The starting design is a helical minibinder of 65 residues, modelled against the bacterial large ribosomal subunit protein bL21. Its second helix lies across the target's strands, and its fourth helix meets a neighbouring loop. Every structure and binding outcome described here is computed, not measured.

Target sequence: MYAVVRTGGKQYKVSEGDFLKVEKLEGAVGDTIELKDILMVGGETVKIGTPLVPSASVVGKIVEQGKDKKILVFKSKKRKDSKKLRGHRQPRTVLKIEKING

Starting design: SAEVERVLRELLREFGIVLPDYVIRDFAESLYLVFADQAPADLKDEAAMRRGVREFVRILKRNLQ

Folding the sequences together gives this model.
């Protein structure tokens, strides 16, 4: 069984046991959260949201919080072009998908 | 996912379903994600992709009644 969830303006296909990196969500590592913006639930039968699947949700546990990588911006232009955005960290949350309520 | 969206638009027209463009784009993204995870070979085989999208549109039509 899988779900398509929307969070942070993006869609993700998830199954139970998956690790999912998403735009930062509030909470501490170890917290359980429930994603309720469910666009689709699939398996033996398929439910399609119009726009959301009623009463569907995905339960995830926060396993990592904060910035997990730096983005190196390559600059091919000479000297005085902007370089101030190098090393900008992307705030991210990693979830372990524990349950899909479809 | 331009191919998934093209096929989706063709099949929506065949089934007589009219939706706003942004809804169609959202559905195409969802379909692409499901294909990419569960049946990535179907993205390379238009006949297989069309069969999967047709099943999606059939379900959608039932939901819109």
């Amino acid at each position: 069984m899988y779900a398509v969830v929307r969070t942070g303006g993006k869609q993700y296909k998830v199954s139970e046991g998956d690790f999912l990196k998403v735009e930062k969500l509030e909470g501490a590592v170890g917290d359980t959260i429930e994603l309720k913006d469910i666009l689709m639930v699939g398996g033996e039968t398929v439910k399609i949201g119009t726009p959301l699947v009623p009463s569907a949700s995905v339960v995830g546990k926060i396993v990592e919080q904060g910035k997990d990588k730096k983005i190196l911006v390559f600059k091919s232009k000479k000297r005085k072009d902007s370089k101030k955005l190098r090393g900008h960290r992307q705030p991210r949350t990693v979830l372990k998908i524990e349950k899909i309520n479809g | 996912s331009a191919e998934v969206e093209r096929v989706l638009r063709e099949l929506l027209r065949e089934f007589g379903i009219v939706l706003p463009d942004y809804v169609i784009r959202d559905f195409a993204e969802s379909l692409y994600l499901v294909f990419a995870d569960q049946a990535p070979a179907d993205l390379k085989d238009e006949a297989a992709m069309r069969r999967g999208v047709r099943e999606f549109v059939r379900i959608l039509k039932r939901n819109l009644q």

Along helix 2, the binder's Asp26 and Asp37 form salt bridges with the target's Arg6 and Lys13, respectively. Between them, binder residues Asp26, Glu29, Ser30 and Leu33 gather around target Gln11, while Val34 and Gln38 of the binder rest against target Tyr2. A more hydrophobic patch, made of target Met40, Val46 and Ile48, receives the binder's Phe27, Phe56 and Ile59. All changes are made to the binder, and the starting design is the first running best.

## Variant 1: Phe27Ile

Phe27, in helix 2, rests against target Ile48. What happens when Phe27Ile replaces its ring with a smaller, branched side chain?

Prediction: The result is a large predicted loss, and the starting design remains the running best. The variant has no reliable placement on the target. Isoleucine is also hydrophobic, so the difficulty may lie in its shape among these particular neighbours.

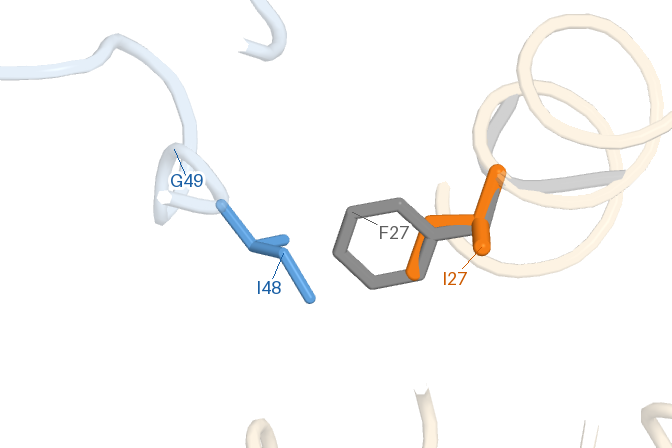
Phe27Ile is overlaid on the earlier design's pose, with the old side chain gray, the new one orange, and target Ile48 and Gly49 blue. Dashes in these pictures mark polar contacts in a single prediction; the description keeps to bonds found in a majority of the models.

## Variant 2: Phe56Ala

In helix 4, Phe56 lies against target Met40 and Ile48. How does the design fare when Phe56Ala trims it to a methyl group?

Prediction: This variant is far superior by the score and becomes the running best. Ala56 only grazes target Ile48, and binder Asn63 loses its hydrogen bond to that residue's backbone. However, binder Leu19 now reaches target Thr50, and binder Val23 meets both Thr50 and Pro51. Removing the bulky ring plausibly lets the binder settle against more of this loop.

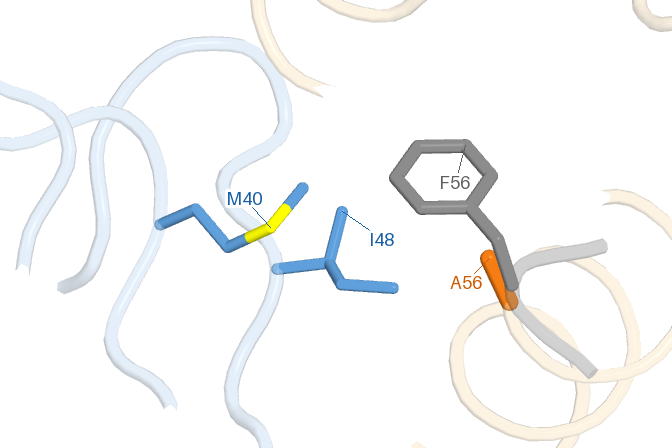
Phe56Ala is shown with target Met40 and Ile48.

## Variant 3: Phe27Ile and Asn63Gln

In the running best, Phe27 contacts target Met40 and Ile48, while Asn63 in helix 4 only brushes target Val46, Lys47 and Ile48. What follows from combining Phe27Ile with Asn63Gln?

Prediction: The pair brings a predicted gain, and both changes join Ala56 in the running best. Ile27 keeps contact with target Ile48, and the longer Gln63 forms a hydrogen bond to the Ile48 backbone. That extra reach may help, although neither change can take the credit alone. Since Phe27Ile scores poorly in the starting design, its effect appears to depend on position 56, position 63 or both.

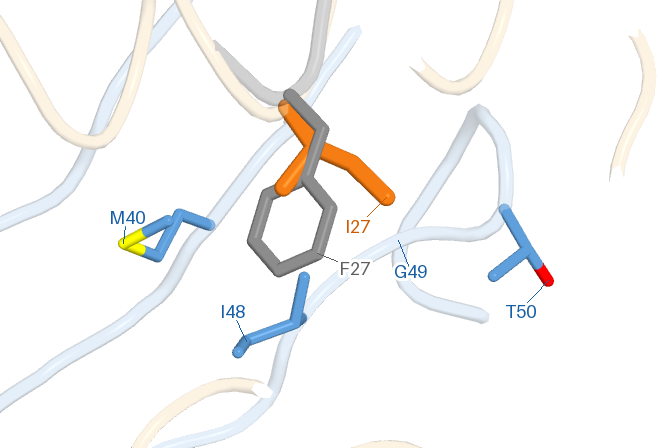
Phe27Ile appears beside target Met40, Ile48, Gly49 and Thr50.

## Variant 4: Asp37Asn and Leu60Phe

Asp37 forms a salt bridge with target Lys13, and Leu60 in helix 4 leans on target Ile48. What is the effect of removing the charge with Asp37Asn while adding a ring with Leu60Phe?

Prediction: By the score, the variant is far inferior, and it is set aside. No dependable binding arrangement emerges. Losing the charge pair or crowding the target's loop could each be responsible.

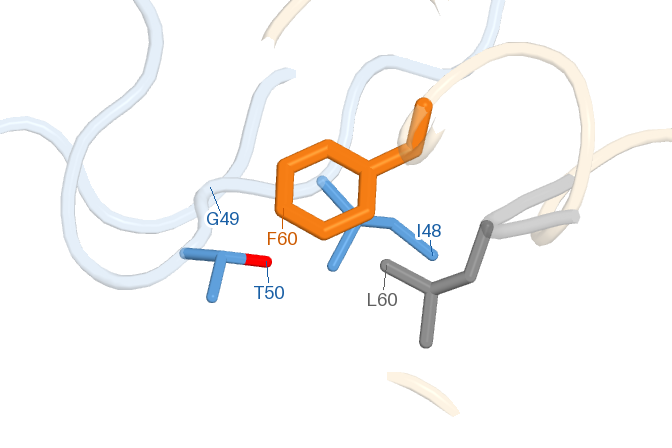
Leu60Phe is drawn with target Ile48, Gly49 and Thr50.

## Variant 5: Leu60Ile

Leu60Ile keeps the size of the side chain that meets target Ile48 but moves its branch closer to the backbone. Does the shape matter?

Prediction: The score is essentially unchanged, so Leu60 stays. Ile60 still contacts target Ile48, and binder Gln38 picks up a contact with target Lys13. Either aliphatic side chain seems able to cover this hydrophobic spot.

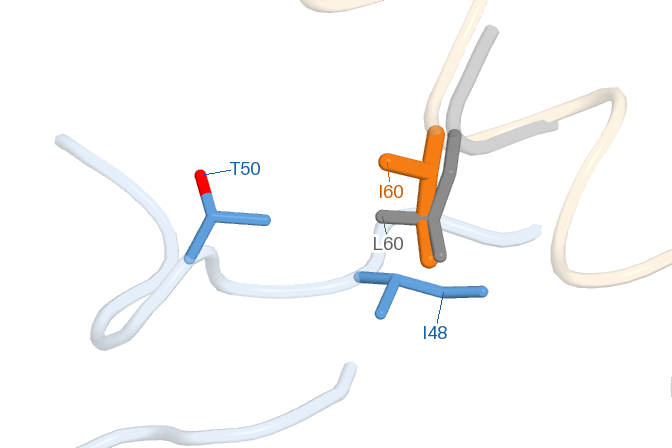
Leu60Ile is shown next to target Ile48 and Thr50.

## Variant 6: Glu29Arg and Ser30Glu

Glu29 lies against target Gln11. Its helix 2 neighbour Ser30 touches target Val4 and makes backbone and side-chain hydrogen bonds with Gln11. How do Glu29Arg and Ser30Glu fare together?

Prediction: A large predicted loss leaves the running best as it is. The variant cannot be placed with confidence. A longer, charged side chain at position 30 may fit badly so close to the target's strands, but the charge reversal at 29 could also contribute.

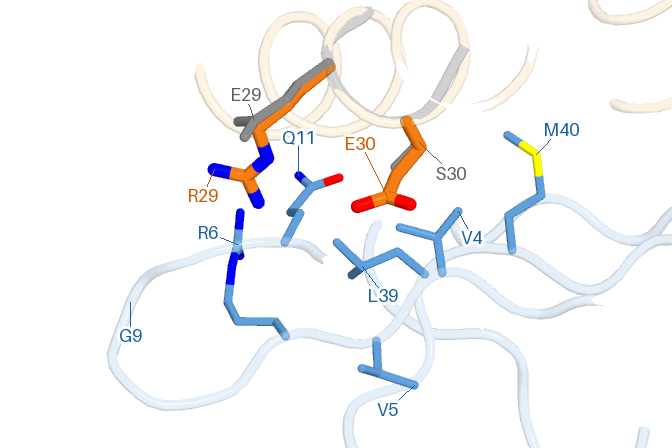
Ser30Glu and Glu29Arg are overlaid on the earlier pose, with target Val4, Val5, Arg6, Gly9, Gln11, Leu39 and Met40.

## Variant 7: Gln38Glu

Gln38, in helix 2, rests on target Tyr2. What does Gln38Glu do by adding a negative charge in nearly the same shape?

Prediction: The variant scores about level with the running best and is not kept. Glu38 retains the Tyr2 contact and forms a salt bridge with target Lys13, which binder Val34 now touches too. The added bridge may be worth little because that lysine already pairs with binder Asp37.

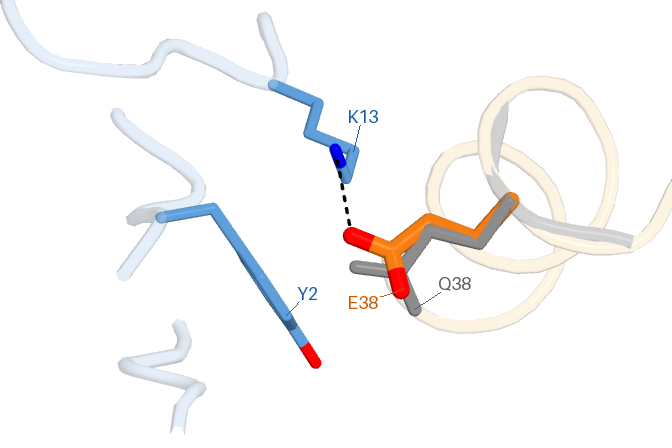
Gln38Glu appears with target Tyr2 and Lys13.

## Variant 8: Leu19Tyr

Leu19 sits in a binder loop and touches target Thr50. How does the larger, aromatic side chain of Leu19Tyr compare?

Prediction: There is no clear predicted gain or loss, and Leu19 remains. Tyr19 still meets Thr50, while binder Val23 loses touch with target Pro51. This loop position seems to have room for a ring without benefiting from it.

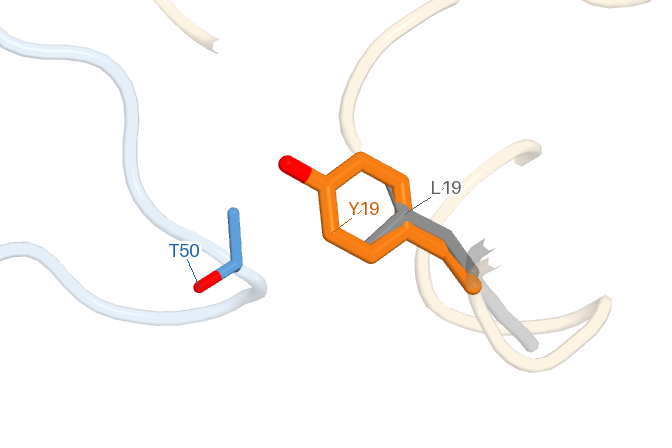
Leu19Tyr is drawn beside target Thr50.

## Variant 9: Leu33Lys and Val34Ile

In helix 2, Leu33 covers target Gln11 and Tyr12, and Val34 contacts target Tyr2. What happens with Leu33Lys and Val34Ile?

Prediction: This pair is far inferior by the score, and neither change is carried forward. The modelled complex is too uncertain to show contacts. Lysine puts a charge where leucine offers a nonpolar surface to the target, which is a plausible cause, though the extra bulk of Ile34 cannot be excluded.

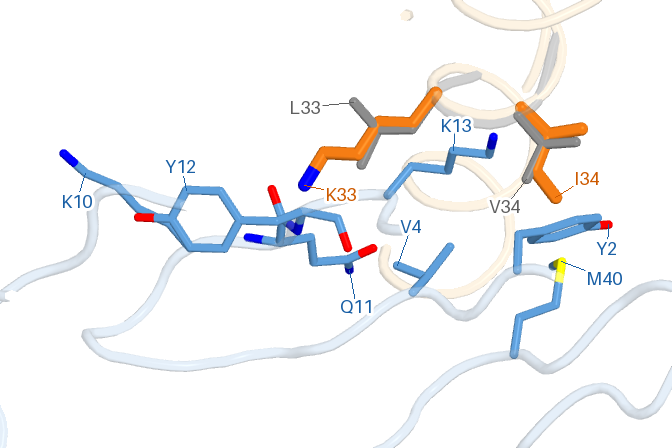
Val34Ile and Leu33Lys are superimposed on the earlier pose, with target Tyr2, Val4, Lys10, Gln11, Tyr12, Lys13 and Met40.

## Variant 10: Ala41Gly and Ala56Pro

Ala41 in helix 3 has no consistent contact with the target, and Ala56 only skims target Ile48. How does the design respond to Ala41Gly and Ala56Pro, which both alter backbone flexibility?

Prediction: The score holds about steady, and both alanines stay. Gly41 likewise lacks a regular partner, Pro56 skims Ile48, and binder Gln38 gains contact with target Lys13. Glycine and proline often destabilise helices, but no net cost is apparent here, perhaps because neither position supplies much of the interface.

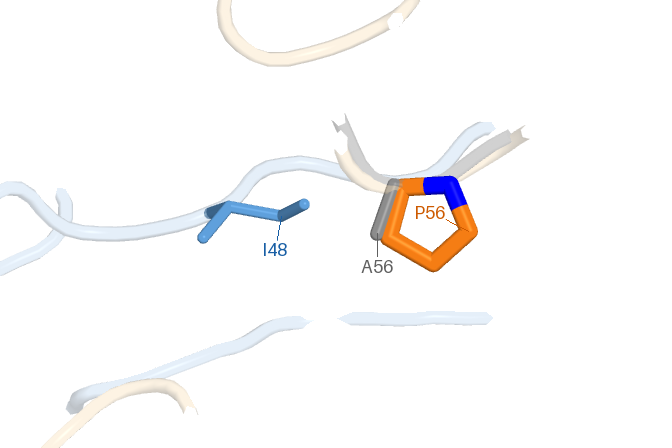
Ala56Pro is shown with target Ile48.

## Variant 11: Ser30Ala

Ser30 sits against target Val4 and uses its hydroxyl to hydrogen bond with target Gln11. What comes of removing that group through Ser30Ala?

Prediction: The two designs are comparable by the score, so Ser30 is retained. Ala30 keeps the Val4 contact and the backbone hydrogen bond to Gln11, and binder Val34 gains contact with target Met40. The hydroxyl's own bond therefore appears dispensable.

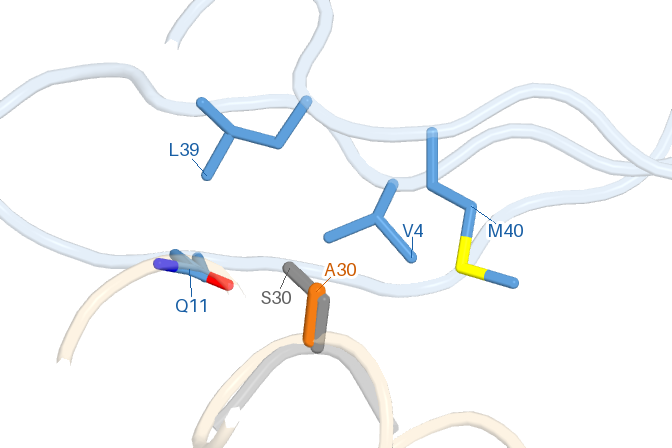
Ser30Ala is seen among target Val4, Gln11, Leu39 and Met40.

## Variant 12: Val23Leu and Asp37Lys

Val23, in helix 2, nestles against target Thr50 and Pro51, while Asp37 pairs with target Lys13. What results from Val23Leu together with Asp37Lys?

Prediction: The predicted loss is large, and the running best stands. No trustworthy pose is found. Lys37 would replace attraction to target Lys13 with repulsion, a reading consistent with the loss in the variant carrying Asn37. Both variants include a second change, however, and here the larger Leu23 may also interfere.

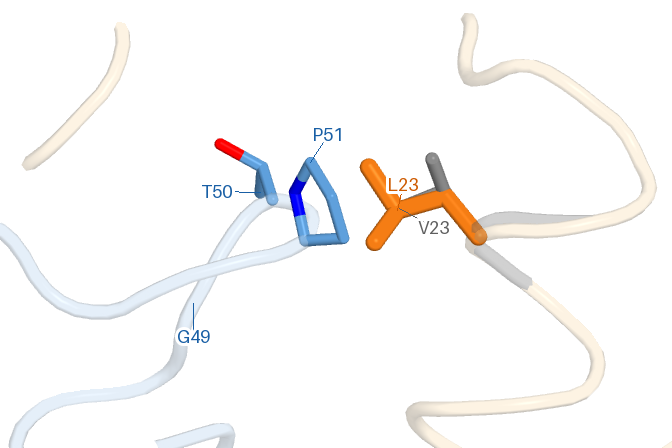
Val23Leu is laid onto the earlier pose beside target Gly49, Thr50 and Pro51.

## Variant 13: Ser30Arg and Leu33Phe

Ser30 contacts target Val4 and Gln11, and Leu33, a helical turn away, contacts target Gln11 and Tyr12. What if Ser30Arg and Leu33Phe enlarge both?

Prediction: Far inferior by the score, this variant is dropped. Its position on the target is uncertain. Arginine at 30 may hold the helix too far from the strand for backbone hydrogen bonding, although the ring at 33 could share the blame.

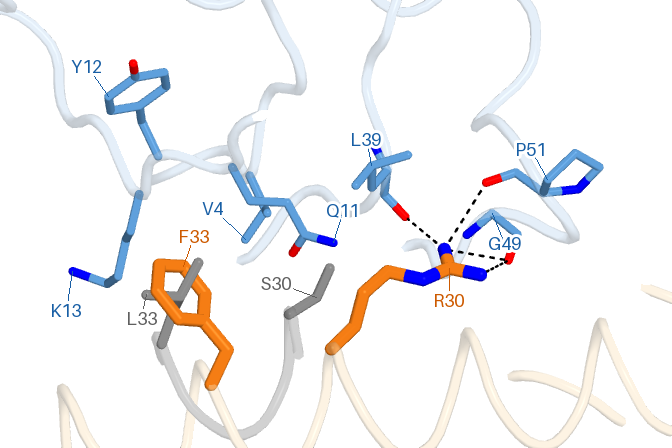
Ser30Arg and Leu33Phe appear with target Val4, Gln11, Tyr12, Lys13, Leu39, Gly49 and Pro51.

## Variant 14: Ser30Gly

Ser30Gly removes the whole side chain that touches target Val4 and bonds with target Gln11. How does the design fare without it?

Prediction: The score shows no real difference, and serine stays. Gly30 gives up the Val4 contact and the side-chain hydrogen bond but preserves the backbone bond to Gln11. Taken with the alanine variant, this suggests that close approach matters more here than any side-chain contact.

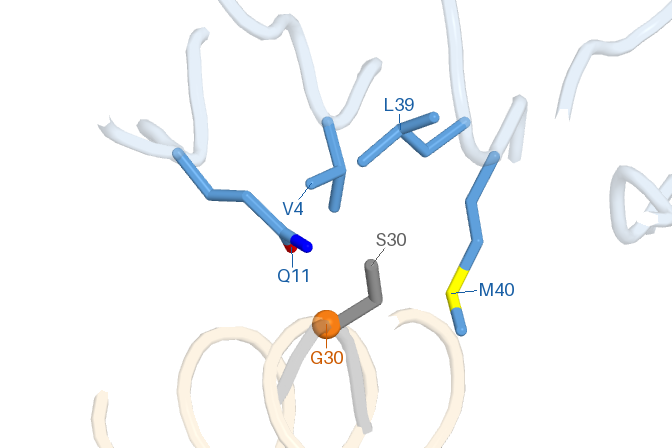
Ser30Gly is drawn with target Val4, Gln11, Leu39 and Met40.

## Variant 15: Gln63Met

Gln63 hydrogen bonds to the backbone of target Ile48. What happens when Gln63Met substitutes a nonpolar side chain of similar length?

Prediction: This single change causes a large predicted loss, so Gln63 is kept. The binder no longer has a convincing placement. Methionine cannot reproduce the amide's hydrogen bond, which suggests that a polar group suits this stretch of target backbone. The missing bond is probably only part of the reason, since variant 2 scores well with an Asn63 that also lacks it.

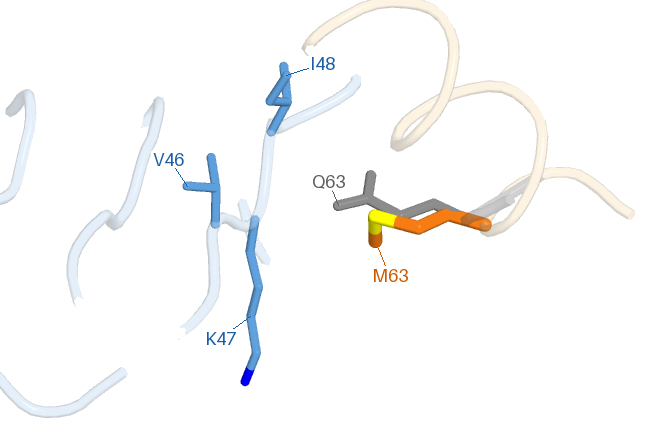
Gln63Met is overlaid on the earlier pose near target Val46, Lys47 and Ile48.

## Variant 16: Glu29Gln and Ala56Pro

Glu29 rests against target Gln11, and Ala56 makes only glancing contact with target Ile48. What is the effect of pairing Glu29Gln with Ala56Pro?

Prediction: The outcome is roughly a tie by the score, and neither change is adopted. Both new residues keep the old contacts, and binder Gln38 again reaches target Lys13. Position 29 apparently needs no negative charge to lie against Gln11.

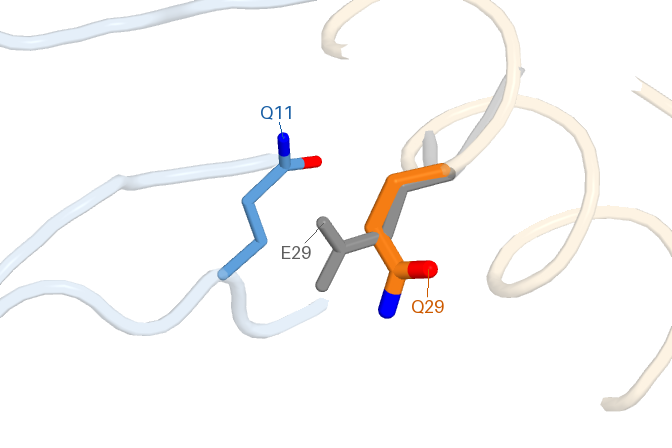
Glu29Gln is shown beside target Gln11.

## Variant 17: Tyr22Arg and Ser30Tyr

Tyr22, in helix 2, lies against target Pro51, and Ser30 faces target Val4 and Gln11. How do Tyr22Arg and Ser30Tyr affect the design?

Prediction: Together they give a large predicted loss and are discarded. The binder finds no well-defined seat on the target. Tyrosine may be too bulky for position 30, as glutamate and arginine may be, but losing the aromatic ring against Pro51 is another possible cause.

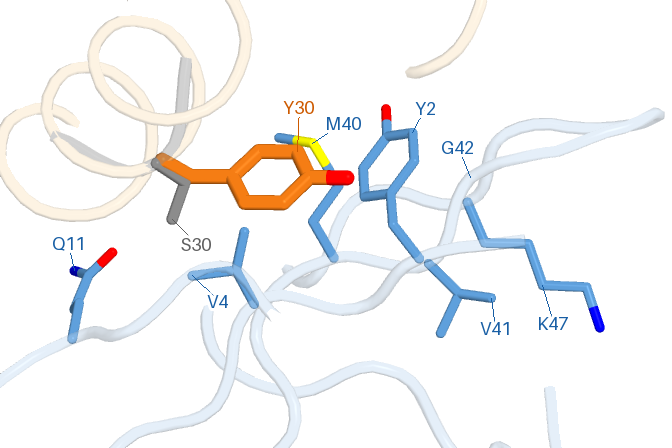
Ser30Tyr is superimposed on the earlier pose, with target Tyr2, Val4, Gln11, Met40, Val41, Gly42 and Lys47.

## The overall best and what the target favors

The overall best is variant 3, which carries Phe27Ile, Phe56Ala and Asn63Gln. It is far superior to the starting design by the score, and its interface is predicted with confidence.

Final design: SAEVERVLRELLREFGIVLPDYVIRDIAESLYLVFADQAPADLKDEAAMRRGVREAVRILKRQLQ

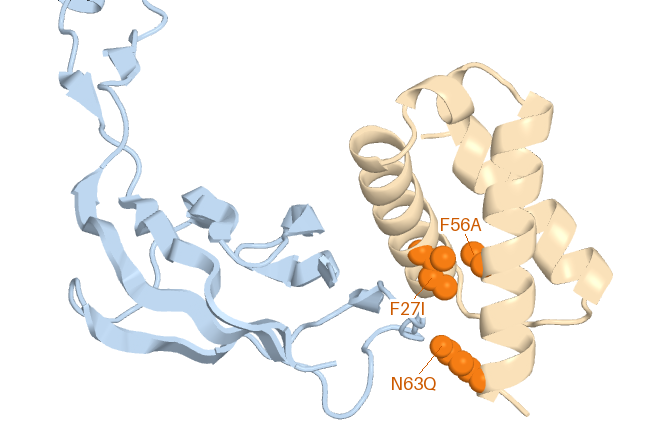
The whole final complex shows the target in pale blue and the binder in pale orange, with the side chains that differ from the start as orange spheres.

Against the target's strands, the predictions favor a helix that comes close enough for binder positions 26 and 30 to make backbone hydrogen bonds with target Gln11. Position 30 is best kept small, with serine, alanine and glycine all serving. On either side, the favored design pairs Asp26 with target Arg6 and Asp37 with target Lys13, and sets nonpolar Leu33 and Val34 against target Tyr12 and Tyr2. The case for Asp26 rests on its contacts alone.

Around target Ile48, the predictions favor aliphatic side chains: isoleucine at binder position 59, leucine or isoleucine at 60, and isoleucine at 27 when Ala56 and Gln63 accompany it. The clearest preferences are for a small residue over phenylalanine at 56, and for glutamine over methionine at 63, where an amide can bond to the target's backbone. The binder's Leu19, Tyr22 and Val23 extend the interface over target Thr50 and Pro51.

The predictions also argue against bulk at binder position 30, lysine or phenylalanine at 33, and loss of the acid at 37, although each of these warnings comes from paired changes.